# Shaping a minibinder for a Knr4/Smi1-like protein

The target is a Knr4/Smi1-like domain-containing protein from Bacillota, possibly just one domain of it.

Target sequence: MKTFFNNSYGKDEYLDVYPTDEIIQEVETELGYKLPASYIYLMRHAQNGGIPFKESFPANEATSWAEDSIAITGIMGLGRLAACSLCGEFSSEFWESEWGYPKIGVSICDCPSAGHDMIFLDYRECGPDGEPSVVHVDQEANYKITFLAQNFERFIMGLYHNEF

Starting binder: MDKRIVEKMKKFAKDPEIRAKIDELYKLVEKLDDDDEEEAEEIVDKLEEIEDEVSKDDKSLLKIIRMFKLLIKKMIEEIKEQ

Co-folded model of the target and the binder:
Amino acid sequence: MKTFFNNSYGKDEYLDVYPTDEIIQEVETELGYKLPASYIYLMRHAQNGGIPFKESFPANEATSWAEDSIAITGIMGLGRLAACSLCGEFSSEFWESEWGYPKIGVSICDCPSAGHDMIFLDYRECGPDGEPSVVHVDQEANYKITFLAQNFERFIMGLYHNEF
Amino acid sequence: MDKRIVEKMKKFAKDPEIRAKIDELYKLVEKLDDDDEEEAEEIVDKLEEIEDEVSKDDKSLLKIIRMFKLLIKKMIEEIKEQ
């Protein structure tokens, strides 16, 4: 679907070059995790990183940011050139080392809190070569982890636009 | 949310001149009307002013500034489409 990403503002923070097989291999090697096939598919066939039109996902628990949902700003591109790419300036290594986020996998989306909550691929139960779940990590609640979806595909398919 | 983000920006800022500009930003955000494009653009301009003066090595403050600009730009786009 060519209308998944909103390109009217801010895309350059997330958008990286086309993710060739070589780039995917390099990124997975640097991260130490196998990336979900659904993420790779989206990055190759829609756009490699950007800001989706649908920004919200249901949450079964309240967070510091909302009672029944979470919001994202962008999806990290698969690469190392964009600032908000998986291996860019604001990769999971930045969030873990500079902002104290737990080392559970890969930061895959940022949220409209300027870094005070984040969306991670969570590899704790599946291991680095498994299919990770998608979780919300709430820095303001002592990095409380809230389960969102069993995998990245379910997360993307469950996104909706919250009209307030 | 917008005021909370500005408060967090100030926690990362060490330079008194940068802190003073963040105080100016706070006043703009405090006055922001949800459907006033001109006020929102003024906030983006102030954020760009602050960004230009922040040290390249101050990664946390720069990230907050960039994220806040994205939030305000989203608001501007929503105003234009109403």

The target's site combines helix residues such as F94, W95 and W99, strand residues such as D110, and loops carrying Y9, W65, E89, F90 and E140. The 82-residue binder meets it mainly through helices 1 and 4.

Nothing here has been made or assayed; all structures and binding effects are computed. Each variant applies replacements to the incumbent, the best binder so far, and is compared with it.

## Along helix 4

What happens when K63R, I64E and M67K enter helix 4 together?

Prediction: Computed binding goes down sharply. Originally, binder K63 lies against target F90 and W95 and pairs with D110, while binder I64 and M67 both touch target A114. The variant has no reliable placement. Charging two hydrophobic positions may be costly, but no replacement can be singled out.

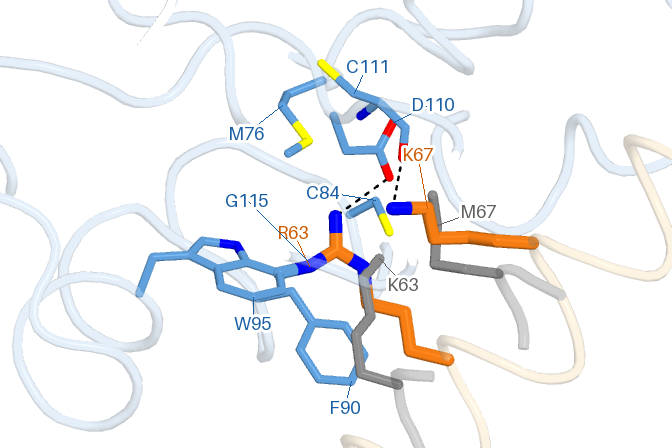
M67K and K63R near target F90, W95 and D110, with old side chains gray, new ones orange and target residues blue. Throughout, dashed lines are the polar contacts of just the one model drawn; only those that persist from model to model count as bonds in the text.

How does K74I fare, farther along the helix?

Prediction: It is predicted to be harmful. Isoleucine touches target Y9 just as lysine does, but elsewhere binder K8 trades its salt bridge with target E140 for a hydrogen bond to Q139, and binder K59 and L70 lose some packing. The cost may come from these wider shifts.

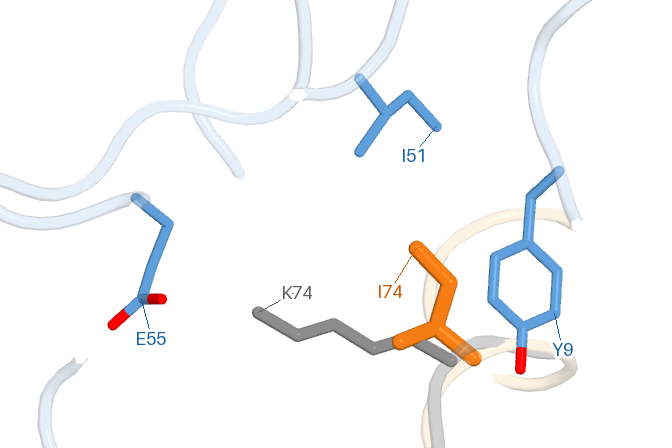
K74I beside target Y9, I51 and E55.

What about shortening a leucine with L71A?

Prediction: Computed binding goes up, and this variant becomes the incumbent. Leucine presses against target P112, whereas alanine only grazes it, and binder K74 gains a salt bridge with target E55. A smaller side chain may let the helix settle more comfortably.

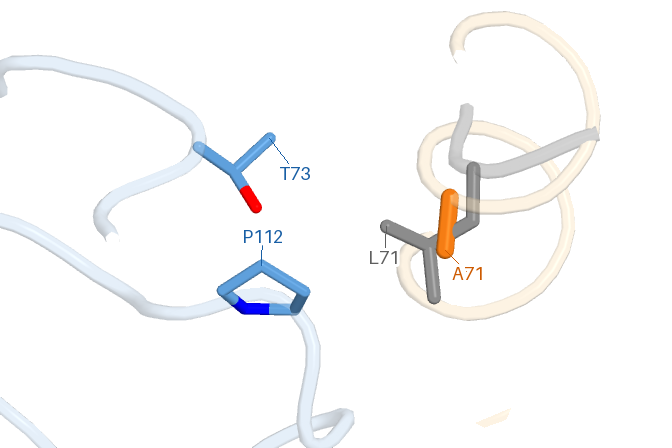
L71A near target T73 and P112.

And a large aromatic ring, through R66W?

Prediction: The replacement is predicted to be very harmful. The incumbent's arginine only brushes target E13, E89 and F90. Tryptophan rests on target E13 and Y14, while binder L70 leaves Y14 and the K74 bridge disappears. The ring may displace its neighbor, and it removes a positive charge from acidic surroundings.

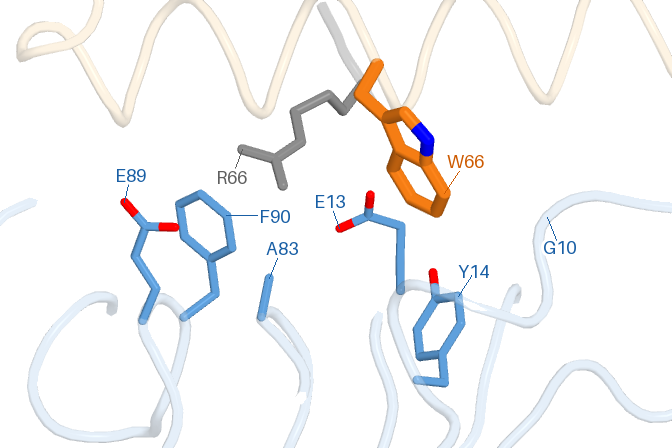
R66W among target E13, Y14, E89 and F90.

What does K63Y do?

Prediction: Computed binding goes up greatly, so the incumbent now carries L71A and K63Y. Lysine lies against target F90, F94 and W95 and forms a salt bridge with D110. Tyrosine keeps F90 and W95, reaches A114 and hydrogen-bonds to D110. Its ring probably suits the aromatic pocket, while its hydroxyl still gives the aspartate a partner.

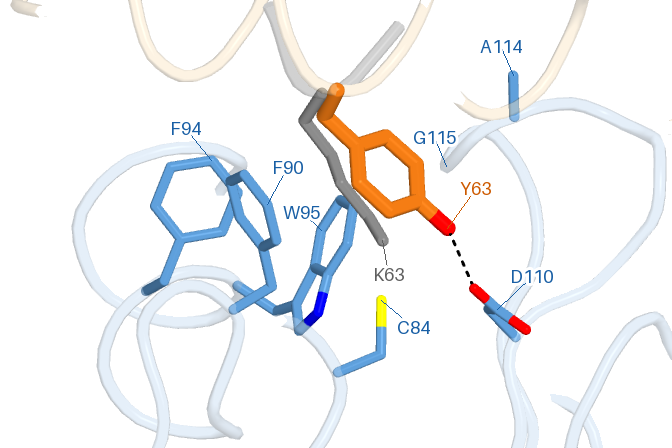
K63Y with target F90, F94, W95, D110 and A114.

Suppose several lysines turn hydrophobic, as K59F, K73I and K74M?

Prediction: Together they are predicted to be harmful. Binder position 59 still meets target E89 and F94, and positions 73 and 74 still meet target Y9, so none finds a new partner. Meanwhile binder R66 loses a salt bridge to target E89, and binder L70 slips off target G10 and Y14. Losing positive charge may matter on this acidic surface.

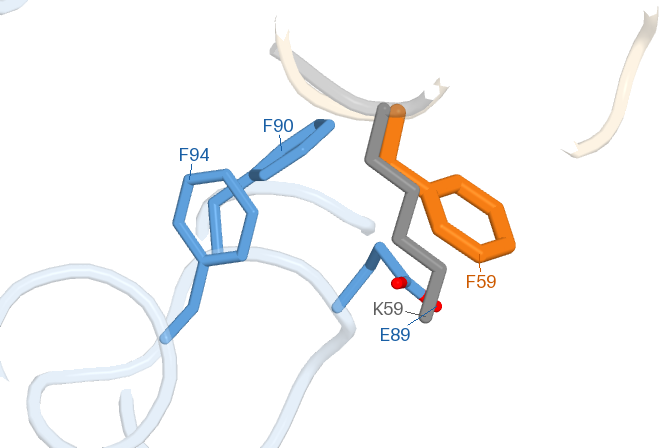
K59F beside target E89, F90 and F94.

Where does L70Y lead?

Prediction: Computed binding goes down. Leucine sits against target G10, E13 and Y14. Tyrosine keeps G10 but exchanges the others for Y9, I51 and T73, suggesting that the ring fits poorly in the space leucine occupies.

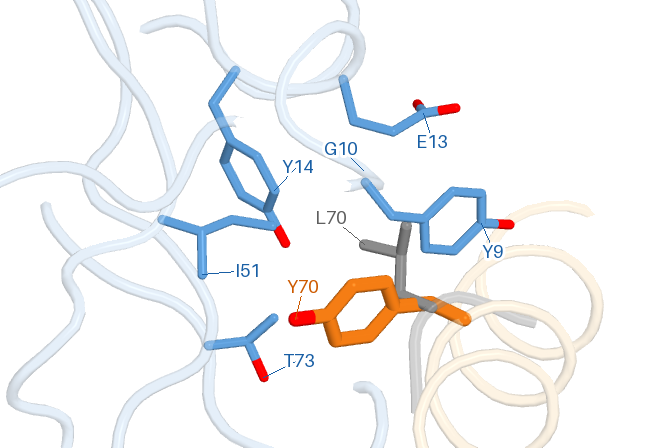
L70Y among target Y9, G10, E13, Y14, I51 and T73.

## Helix 1 and the face of helix 4

What follows from combining R4D in helix 1 with S60Y and Y63Q in helix 4?

Prediction: The combination is predicted to be severely harmful. In the incumbent, binder R4 pairs with target E140, binder S60 hydrogen-bonds to target W99, and binder Y63 fills the aromatic pocket. The variant cannot be positioned with confidence. Losing that tyrosine is a plausible cause, though crowding at 60 or repulsion at 4 could contribute.

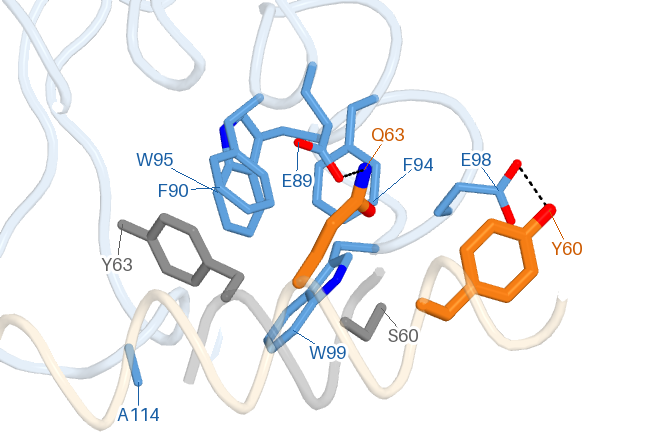
Y63Q and S60Y near target F90, F94, W95 and W99.

What if the only replacement is R4N?

Prediction: It is predicted to be harmless, with no real gain, so the incumbent stays. Arginine lies on target W65, bonds to the S64 backbone and pairs with E140. Asparagine holds no lasting contact, so those interactions appear dispensable.

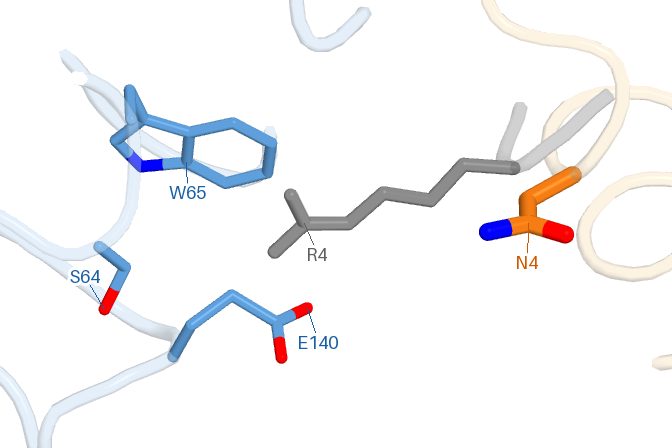
R4N near target S64, W65 and E140.

How about the conservative helix 4 replacements K59R, L70I and M75L?

Prediction: Computed binding stays about level, and none is kept. Arginine adds a salt bridge to target E98, isoleucine keeps leucine's partners and adds target Y9, and binder position 75 remains out of contact. Helix 1 loses some packing on target W65 and S113, possibly offsetting any gain.

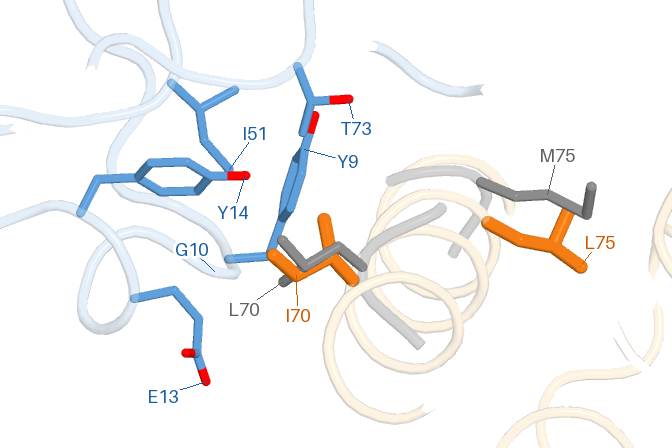
L70I and M75L, shown with target Y9, G10, E13 and Y14.

What comes of F12K in helix 1, with K73Q and E77Y near the end of helix 4?

Prediction: The set is predicted to be helpful and joins the incumbent. Binder position 12 still touches target W99, and position 73 still touches target Y9. Tyrosine at 77 keeps glutamate's contacts with target S8 and Y9 and extends to N6, while binder I5 gains target W65. Broader coverage of the Y9 loop may help, but the credit cannot be divided.

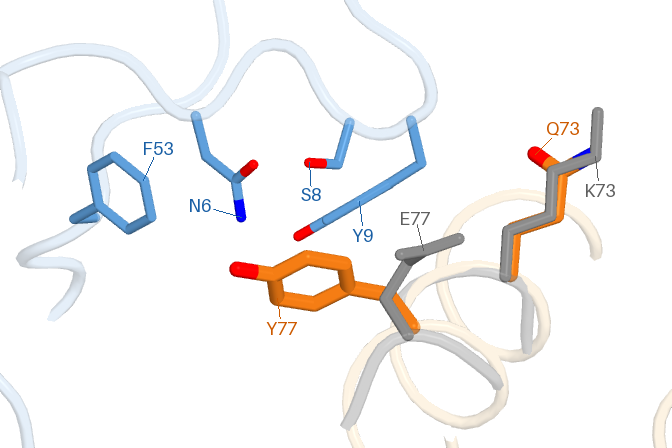
E77Y and K73Q beside target N6, S8 and Y9.

## Around the rim and the pocket

Does the neighboring replacement E78D matter?

Prediction: It is predicted to be harmless, and the incumbent stands. Neither acid engages the target steadily. Binder Y77 loses target N6 without evident cost, which cautions against crediting that contact for the previous gain.

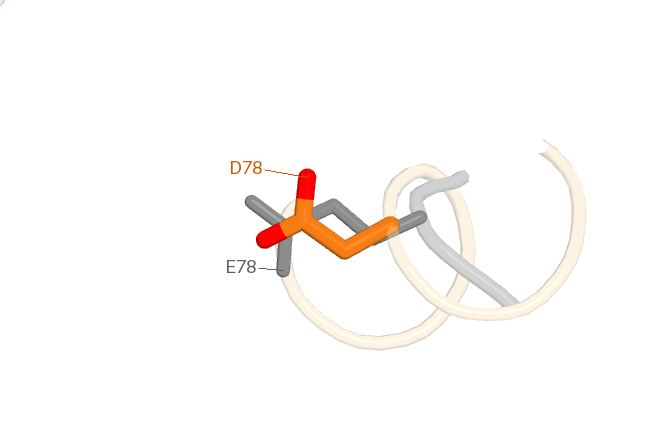
E78D, with no target residue close enough to be drawn.

Back in helix 1, what does R4L bring?

Prediction: Computed binding hardly moves, and arginine stays. Like asparagine, leucine gives up the contacts with target S64, W65 and E140. This position seems to tolerate both polar and hydrophobic neutral residues.

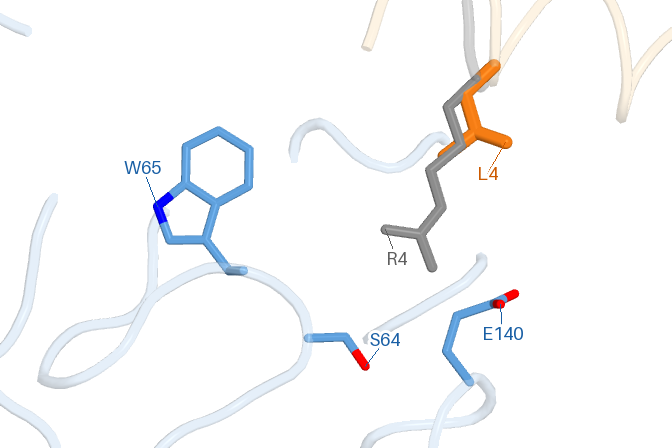
R4L near target S64, W65 and E140.

And K59R on its own?

Prediction: This is predicted to be harmless but no advance, so it is not retained. Lysine rests on target E89 and F94. Arginine keeps F94, bonds to the E89 backbone and forms salt bridges with E93 and E98. Such pairs may earn little if water competes for them, and some packing is lost elsewhere.

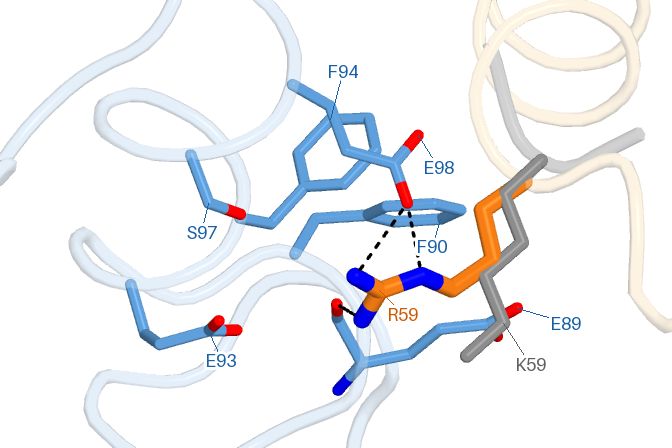
K59R with target E89, E93, F94 and E98.

What if K59R is joined by I5V in helix 1 and I64Q in helix 4?

Prediction: Computed binding is essentially unchanged, as is the incumbent. Valine keeps target S113 but loses W65, and arginine again reaches target E98. Glutamine preserves isoleucine's packing on target W99 and A114 and adds a hydrogen bond to H116, so position 64 apparently need not be strictly hydrophobic.

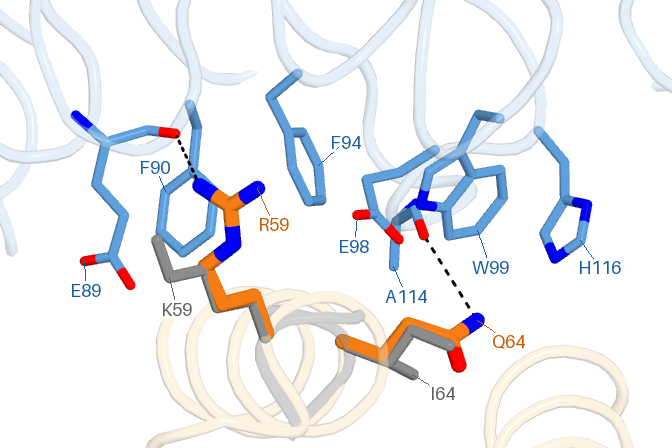
K59R and I64Q near target E89, E98, W99, A114 and H116.

How does the binder respond to M1F at its N-terminus, with Y63D and Q73Y in helix 4?

Prediction: Computed binding goes down steeply. Phenylalanine loses methionine's contact with target W65, while position 73 stays on target Y9. Aspartate remains among the target's aromatic rings but loses A114 and the hydrogen bond to D110. An acid close to D110 is the likeliest problem, although this variant does not isolate it.

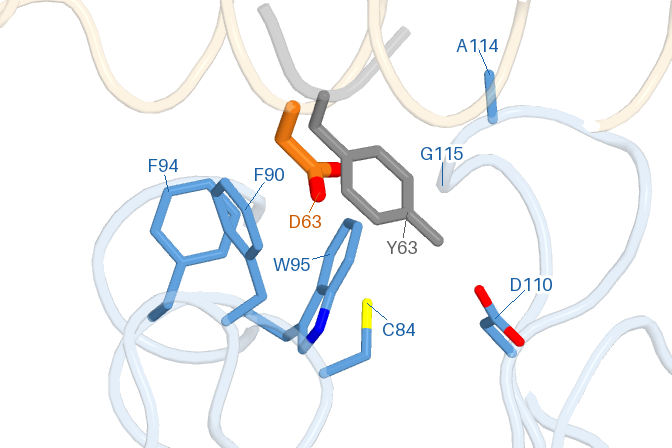
Y63D among target F90, F94, W95 and D110.

## The whole interface

The best design carries L71A, K63Y, F12K, K73Q and E77Y. Its predicted binding is far better than the start's, and its interface is modelled with confidence.

Final binder: MDKRIVEKMKKKAKDPEIRAKIDELYKLVEKLDDDDEEEAEEIVDKLEEIEDEVSKDDKSLLYIIRMFKLAIQKMIYEIKEQ

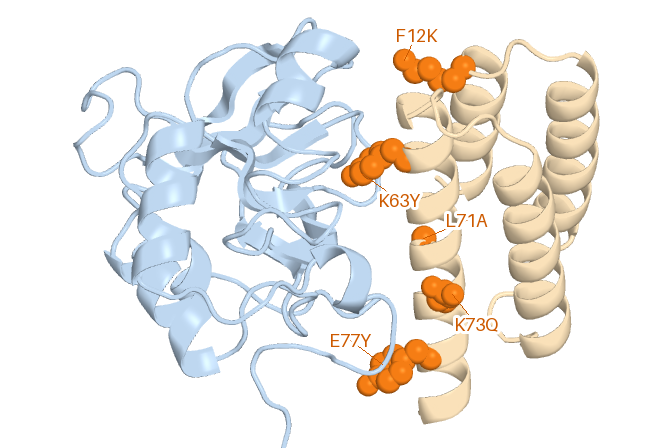
The final complex, with the target pale blue, the binder pale orange and side chains that differ from the start as orange spheres.

Above all, the predictions favor tyrosine at binder position 63, packing against target F90, W95 and A114 while hydrogen-bonding to D110. They also favor a small residue at 71, facing target P112, and a leucine-sized one at 70, against target G10 and Y14. Binder S60, I64 and M67 line the target's W99 and A114 patch, though none is varied alone. Y77 on the target's Y9 loop is favored only as a set with K12 and Q73.

Binder positions 4, 59 and 78 tolerate some change, and extra salt bridges from 59 bring no predicted benefit. The predictions argue against tryptophan at 66, tyrosine at 70 and isoleucine at 74. Less certainly, since the evidence comes from combined replacements, they discourage charges at 64 and 67 and exchanging Y63 for glutamine or aspartate.